A nanobody against the Arabidopsis SMC3 hinge domain

This site posed a mixed chemical problem: a binder had to cover exposed aromatic and aliphatic side chains while accommodating acidic residues and loop backbone beside them. The target was the hinge domain of Structural maintenance of chromosomes protein 3 from Arabidopsis thaliana. All structures and binding changes described here were computed, and none was measured.

Target sequence: NGVFGPLVELVDCDEKFFTAVEVTAGNSLFNVVVENDDISTKIIRHLNSLKGGRVTFLPLNRIKAPRVNYPKDSDAIPLLKKLKFDSKFEPALGQVFGRTVVCRDLNVATRV

Starting nanobody: QLQLQESGPGLVKPSETLSLTCTVSGGSINFSGSLWSWIRQPPGKGLEWIGHILGRGLPNYNPSLKNRVTISVDTSKNQFSLKLSSVTAADTAVYYCARGAAYLGLFDSRGQGTLVTVSS

The two are predicted to dock like this:
Amino acid sequence: NGVFGPLVELVDCDEKFFTAVEVTAGNSLFNVVVENDDISTKIIRHLNSLKGGRVTFLPLNRIKAPRVNYPKDSDAIPLLKKLKFDSKFEPALGQVFGRTVVCRDLNVATRV
Amino acid sequence: QLQLQESGPGLVKPSETLSLTCTVSGGSINFSGSLWSWIRQPPGKGLEWIGHILGRGLPNYNPSLKNRVTISVDTSKNQFSLKLSSVTAADTAVYYCARGAAYLGLFDSRGQGTLVTVSS
């Protein structure tokens, strides 16, 4: 019904990329992806079952995919290309992860 | 099948630290994208989200509790834990561990719950 869940549940990757994912996204991992703004509004009106929970939404109809020129360094891998996700979520994943590259030794991630 | 089981003392004295462990079986706690959550239900009241943690240790806490809460993961034991410091009688509740977005009221697995009473 247009509620897809928190971003972290919509993406998968090899364990070696977990740190880069967590550092890049931070608390955005817990933002809830929804199809559009109207759904966010309906959910807020009806979401009162758990005290203490707070929800930030990522409406897919409002997200702009960034244009990113990745470095042509063979030691730098775009993080987004190492993530597995349904293509409908690409705008959300692109907004959060699209500017991040990781070094081949996986000790360094940076935004471009 | 994924199973979660809470363990820890059922009685805690005021001002001390409540400490609980959730043992996960039938799946790996270290799985990417999984949220491991603590929730509680005080007697006669609704559920309250305490916080959650990713399998690699990124926690997020209920703002009203965050100064007293620590959630951590021990991947070698496939466990995650809750510590709630400086407890009072208001912290008496049934405590549950869960997998999923419990802060939305959504979780796909939950433990049976354990009552913790804060009393002298």
């Amino acid at each position: 019904n247009g509620v897809f869940g928190p971003l972290v549940e919509l993406v998968d990757c090899d364990e070696k990329f977990f740190t880069a994912v967590e550092v890049t996204a931070g608390n955005s991992l817990f933002n809830v992806v929804v199809e559009n703004d109207d759904i966010s509004t309906k959910i807020i009106r009806h979401l009162n079952s758990l005290k203490g929970g707070r929800v930030t939404f990522l409406p897919l109809n409002r997200i702009k995919a960034p244009r990113v020129n990745y470095p042509k360094d063979s030691d730098a891998i775009p993080l987004l290309k190492k993530l597995k996700f349904d293509s409908k979520f690409e705008p959300a994943l692109g907004q959060v992860f699209g500017r991040t590259v990781v070094c081949r030794d996986l000790n360094v991630a940076t935004r471009v | 099948q994924l199973q979660l089981q809470e363990s820890g003392p059922g009685l805690v004295k005021p001002s001390e630290t409540l400490s609980l462990t959730c043992t996960v079986s039938g799946g790996s706690i270290n799985f990417s994208g999984s949220l491991w959550s603590w929730i509680r239900q005080p007697p006669g009241k609704g559920l309250e989200w305490i916080g959650h943690i990713l399998g690699r240790g990124l926690p997020n806490y209920n703002p009203s509790l965050k100064n007293r809460v620590t959630i951590s993961v021990d991947t070698s034991k496939n466990q995650f834990s809750l510590k709630l410091s400086s407890v009072t009688a208001a912290d008496t509740a049934v405590y549950y561990c869960a997998r999923g977005a419990a802060y939305l009221g959504l979780f796909d697995s939950r433990g049976q719950g354990t009552l913790v009473t804060v009393s002298s």

Numbering runs sequentially along each chain, without an antibody scheme. Each step edited the incumbent, the best binder up to that point.

1. Arg56Trp+Ala102Trp replaced a CDR2 arginine lying against target Phe18 and a CDR3 alanine grazing target Leu50. According to the prediction, the variant bound far worse than the starting design, which stayed the incumbent. No reliable binding arrangement emerged, so contacts could not explain the loss.

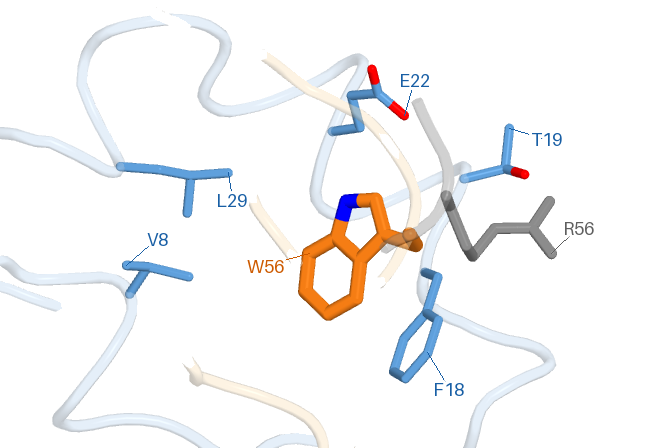
Arg56Trp near target Phe18 and Glu22, with the old side chain gray, the new one orange and target residues blue. Here and below, any dashes link polar atoms that lie close in one sampled model; the text goes by what most predictions agree on, which may be fewer bonds.

2. Phe31His+Tyr103Trp changed a CDR1 residue without a lasting contact and a CDR3 tyrosine that rested on target Phe30 and hydrogen-bonded to its backbone. The edits yielded a binder predicted to match the incumbent and were not kept. Trp103 touched target Pro6 and Phe30 and bonded to the backbone of target Leu50 and Arg54. These gains may have offset losing the tyrosine's bond and binder Leu35's contact with target Val8.

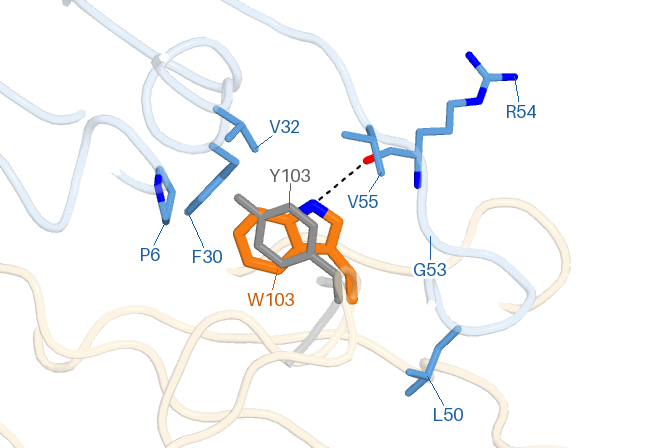
Tyr103Trp among target Pro6, Phe30, Leu50 and Arg54.

3. Gly33Gln+Ala102Trp enlarged a CDR1 glycine that brushed target Val8 and Glu9, along with the alanine near target Leu50. The pair left the predicted hold looser than the incumbent's and was dropped. The binder could not be placed dependably; crowding at either small residue was a possible cause.

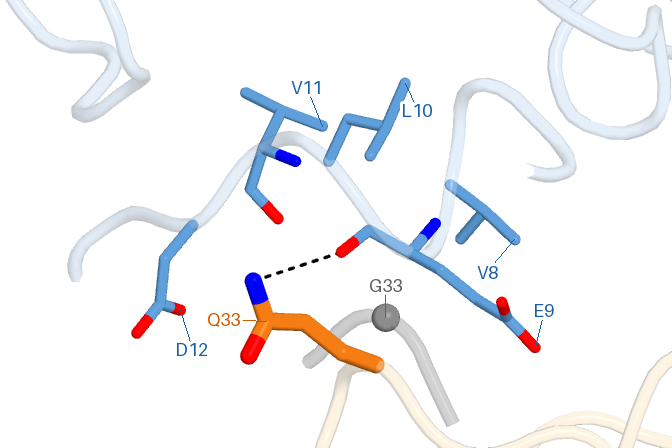
Gly33Gln beside target Val8, Glu9 and Asp12.

4. Asn60Ile+Ala102Leu put aliphatic side chains at a CDR2 position touching target Phe30 and at the alanine by target Leu50. The variant was predicted to bind far worse than the incumbent and was set aside. It gave no trustworthy complex from which to assign blame.

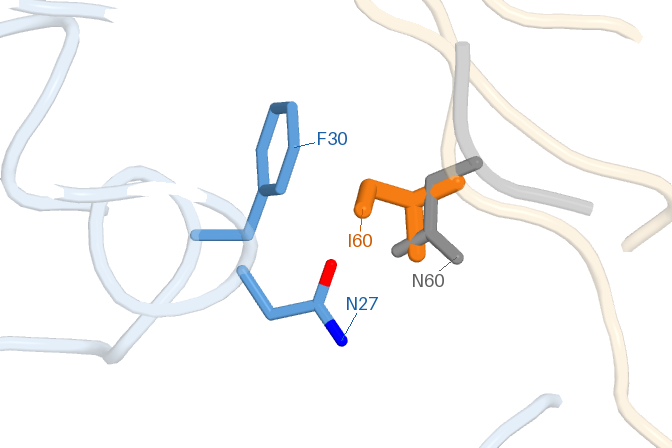
Asn60Ile beside target Asn27 and Phe30.

5. Ser32Glu+Tyr103Leu altered the CDR1 serine against target Phe18 and the tyrosine bonded to target Phe30. This yielded a far looser binder in the prediction, and the incumbent stood. The new contacts were uncertain. Leucine lacked the tyrosine's ring and hydroxyl, while glutamate brought negative charge toward an acidic surface, so either could have hurt.

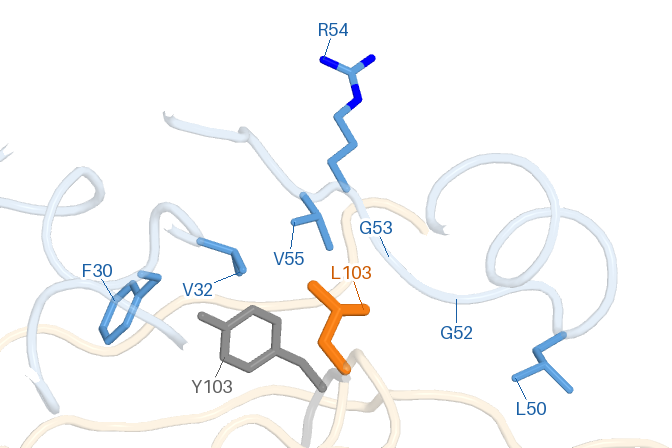
Tyr103Leu near target Phe30, Val32 and Val55.

6. Ser32Tyr+Arg56Tyr made aromatic two residues that both touched target Phe18. The edits left the computed hold tighter, and the variant became the incumbent. Both tyrosines lay against that phenylalanine, although binder Leu35 lost target Val8 and binder Leu54 lost target Glu22. Ring packing plausibly outweighed those losses, but neither edit was tested alone.

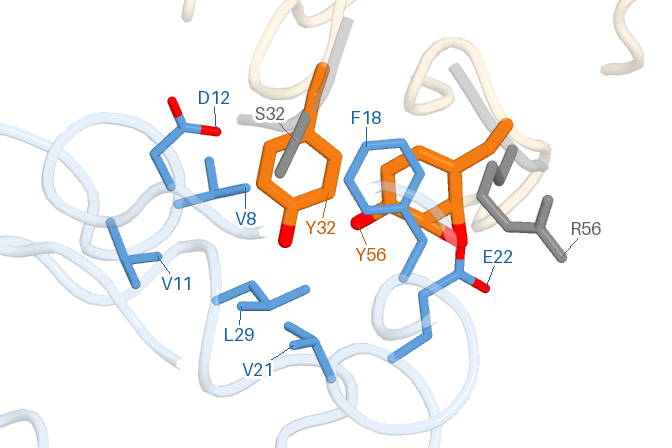
Ser32Tyr+Arg56Tyr with target Val8, Phe18 and Glu22.

7. Gly33Tyr+Ala102Gln replaced the glycine skimming target Val8 and Glu9 and the alanine skimming target Leu50. By the prediction, the variant bound far worse than the incumbent, which was retained. No dependable arrangement was found. A polar replacement for Ala102 had now accompanied a loss, as hydrophobic ones had, hinting at a size limit.

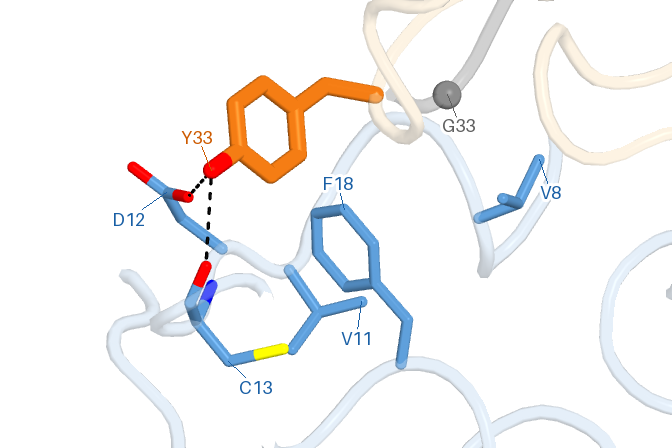
Gly33Tyr near target Val8, Asp12 and Phe18.

8. Tyr32Ser+Tyr56Gly removed both rings resting on target Phe18. The edits yielded a binder predicted to be tighter, which became the incumbent. Ser32 still touched target Phe18 and hydrogen-bonded to target Asp12, while binder Asn30 bonded to target Glu15. The backbones of binder Gly56 and Gly57 bonded to target Glu22, which binder Leu54 touched again. This variant differed from the start only by Arg56Gly, isolating that edit's benefit. Glycine probably let the loop turn its amides toward the carboxylate.

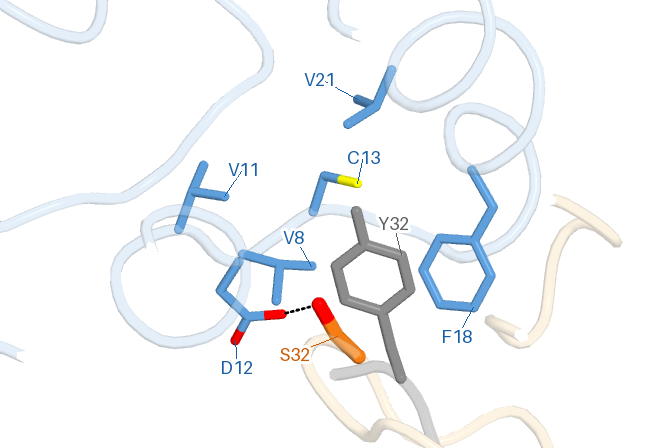
Tyr32Ser beside target Asp12 and Phe18.

9. Gly33Trp+His52Ile changed the glycine near target Val8 and Glu9 and a CDR2 histidine against target Phe30. The pair left the modelled hold far looser than the incumbent's and was discarded. Ile52 kept the histidine's contact, and Trp33 reached target Val8, Cys13, Phe18 and Val21. However, the binder shifted and CDR1 lost its bonds to target Asp12 and Glu15, suggesting that the indole displaced its neighbours.

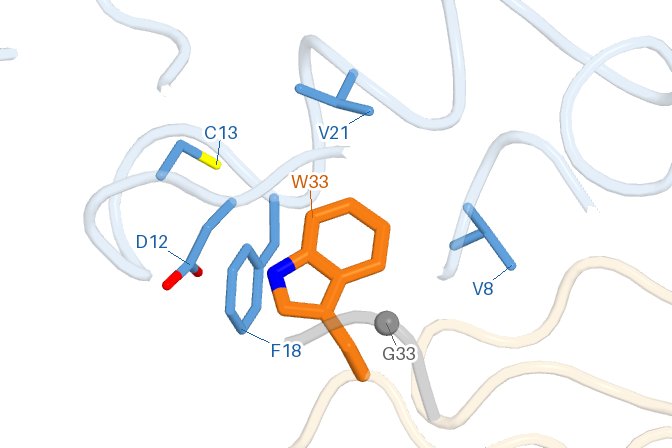
Gly33Trp among target Val8, Cys13, Phe18 and Val21.

10. Asn30Thr+Phe31Thr edited a CDR1 asparagine that bonded to target Glu15 and touched target Phe18, plus a neighbour that only grazed the latter. According to the prediction, the variant bound better, and it became the incumbent. Thr30 kept the hydrogen bond and also packed against target Glu15, while Thr31 stayed peripheral. Threonine's hydroxyl and methyl may have suited the glutamate's charged tip and aliphatic stem, though the credit belonged to the pair.

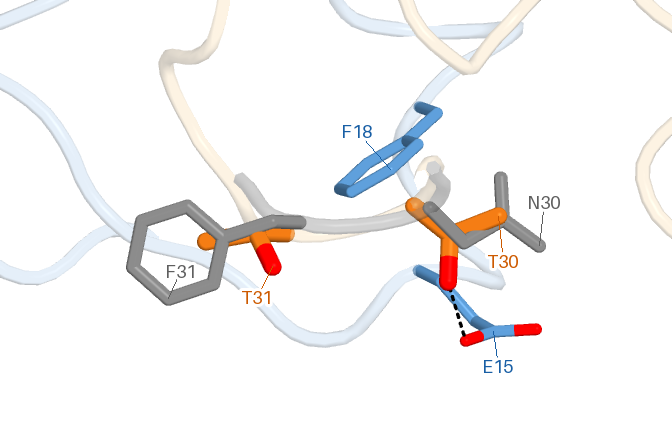
Asn30Thr+Phe31Thr beside target Glu15 and Phe18.

11. Thr30Leu+Asn60Tyr replaced the threonine bonded to target Glu15 and the asparagine on target Phe30. This yielded a binder computed to be equivalent, so the incumbent remained. Leu30 exchanged the hydrogen bond for contact with target Phe18. Tyr60 covered target Gly26, Asn27 and Phe30, while binder Leu58 withdrew from target Gly26 and Phe30, apparently an even trade overall.

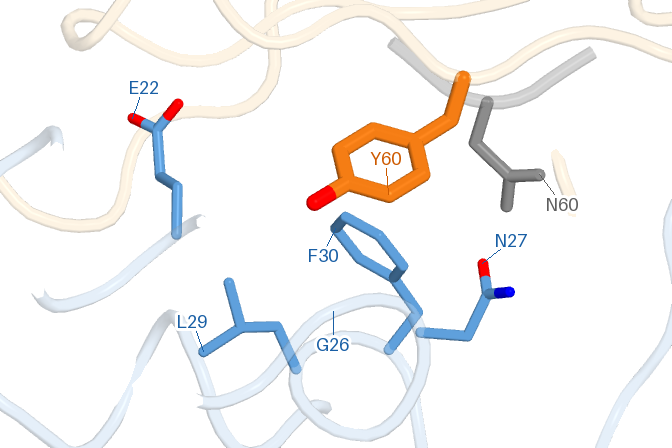
Asn60Tyr near target Gly26, Asn27 and Phe30.

12. Thr30Ser+Leu58Ile trimmed the threonine at target Glu15 and reshaped a CDR2 leucine spanning target Glu22, Gly26 and Phe30. The edits left the predicted hold looser than the incumbent's and were not kept. Both residues retained their hydrogen bonds but packed less, and binder Gly57 lost its bond to target Glu22. The missing methyl or isoleucine's branch near the backbone could have been responsible.

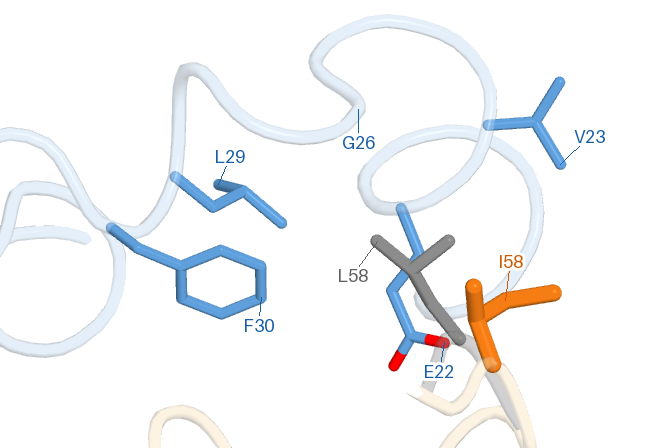
Leu58Ile beside target Glu22, Gly26 and Phe30.

13. Thr30Ile+Pro59Ala removed the hydroxyl by target Glu15 and a CDR2 proline with no persistent contact. The variant was predicted to bind about as well as the incumbent, which stayed. Ile30 only brushed target Glu15 and Phe18, while binder Ser32 gained a bond to the backbone of target Val11, perhaps in compensation.

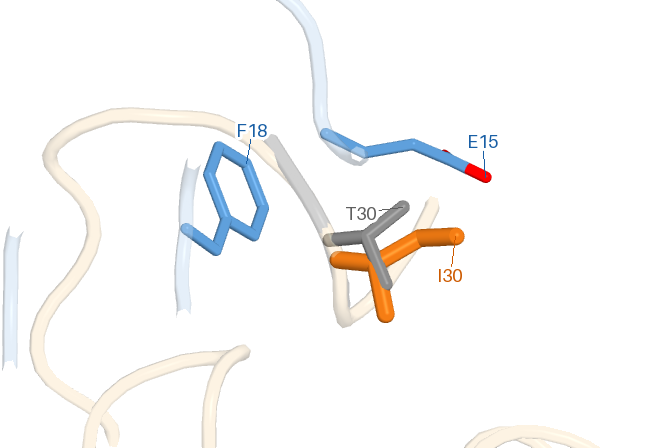
Thr30Ile near target Glu15 and Phe18.

14. Thr31Leu+Gly57Arg changed the threonine grazing target Phe18 and a CDR2 glycine whose backbone bonded to target Glu22. The pair yielded a binder predicted to be far looser than the incumbent and was dropped. Arg57 formed a salt bridge with target Glu22 and a hydrogen bond to target Thr19, while Leu31 made no lasting contact. The glycine's bond vanished, as did CDR1 contacts with target Val8, Asp12 and Glu15, which probably cost more than the new interactions returned.

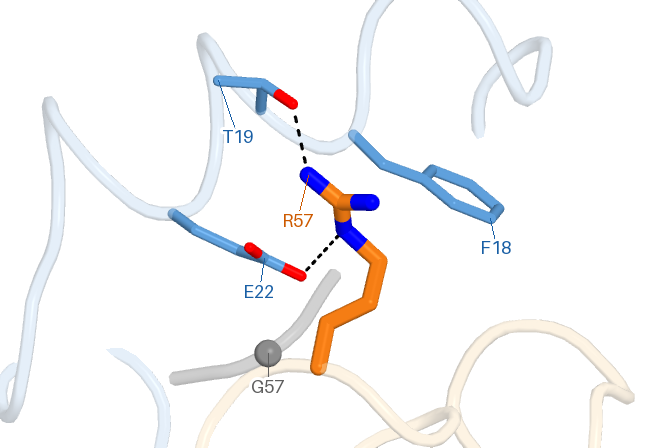
Gly57Arg with target Phe18, Thr19 and Glu22.

15. Thr30Ile+Gly56Arg replaced the threonine bonded to target Glu15 and the other glycine bonded to target Glu22. The edits left the expected hold far looser, and the incumbent stood. Arg56 paired with target Glu15 and touched target Phe18 but lacked the backbone bond, and binder Ser32 lost its packing on target Asp12 and Phe18. Since Thr30Ile had been tolerated in step 13, arginine was the likelier cause.

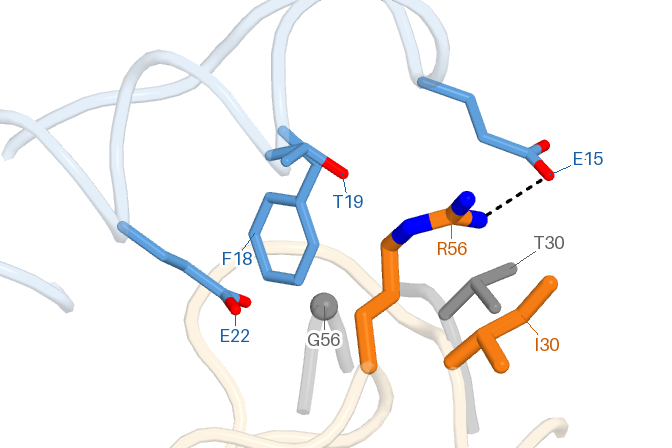
Thr30Ile+Gly56Arg with target Glu15, Phe18 and Glu22.

The best design came from step 10 and carried Asn30Thr+Phe31Thr+Arg56Gly. It was predicted to bind far better than the start, with moderate confidence in its modelled interface.

Final nanobody: QLQLQESGPGLVKPSETLSLTCTVSGGSITTSGSLWSWIRQPPGKGLEWIGHILGGGLPNYNPSLKNRVTISVDTSKNQFSLKLSSVTAADTAVYYCARGAAYLGLFDSRGQGTLVTVSS

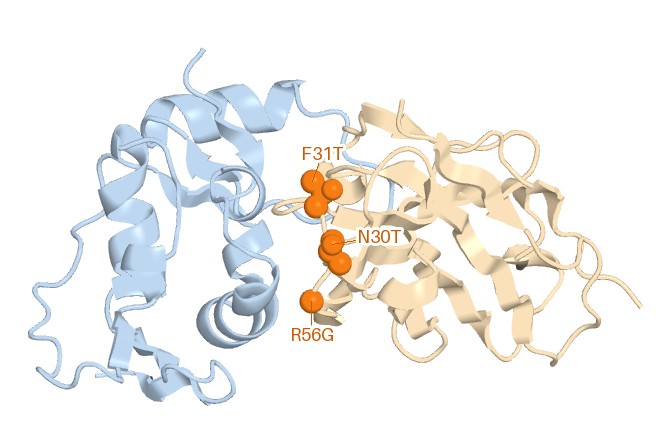
The whole final complex, with the target pale blue, the binder pale orange and side chains that differ from the start as orange spheres.

The predictions favored a binder that met the target's acids with backbone and small polar groups. Binder Gly56, Gly57 and Leu58 offered backbone bonds to target Glu22, while binder Ser32 and Thr30 engaged target Asp12 and Glu15, although position 30 also tolerated aliphatic residues. Binder Leu35, His52, Leu54, Leu58, Asn60 and Tyr103 surrounded target Phe30, with tyrosine at 60 and tryptophan at 103 tolerated in paired edits. Binder Leu104 covered target Pro6, Val32 and Val55, and the binder's framework Leu47 and Trp49 bonded to the backbone of target Lys51; these positions were never varied.

The predictions disfavored arginine at binder positions 56 and 57, even with a salt bridge, and every variant that enlarged Gly33 or Ala102 or carried Leu58Ile or Tyr103Leu. Apart from position 56, those cautions rested on paired edits and remained inferences.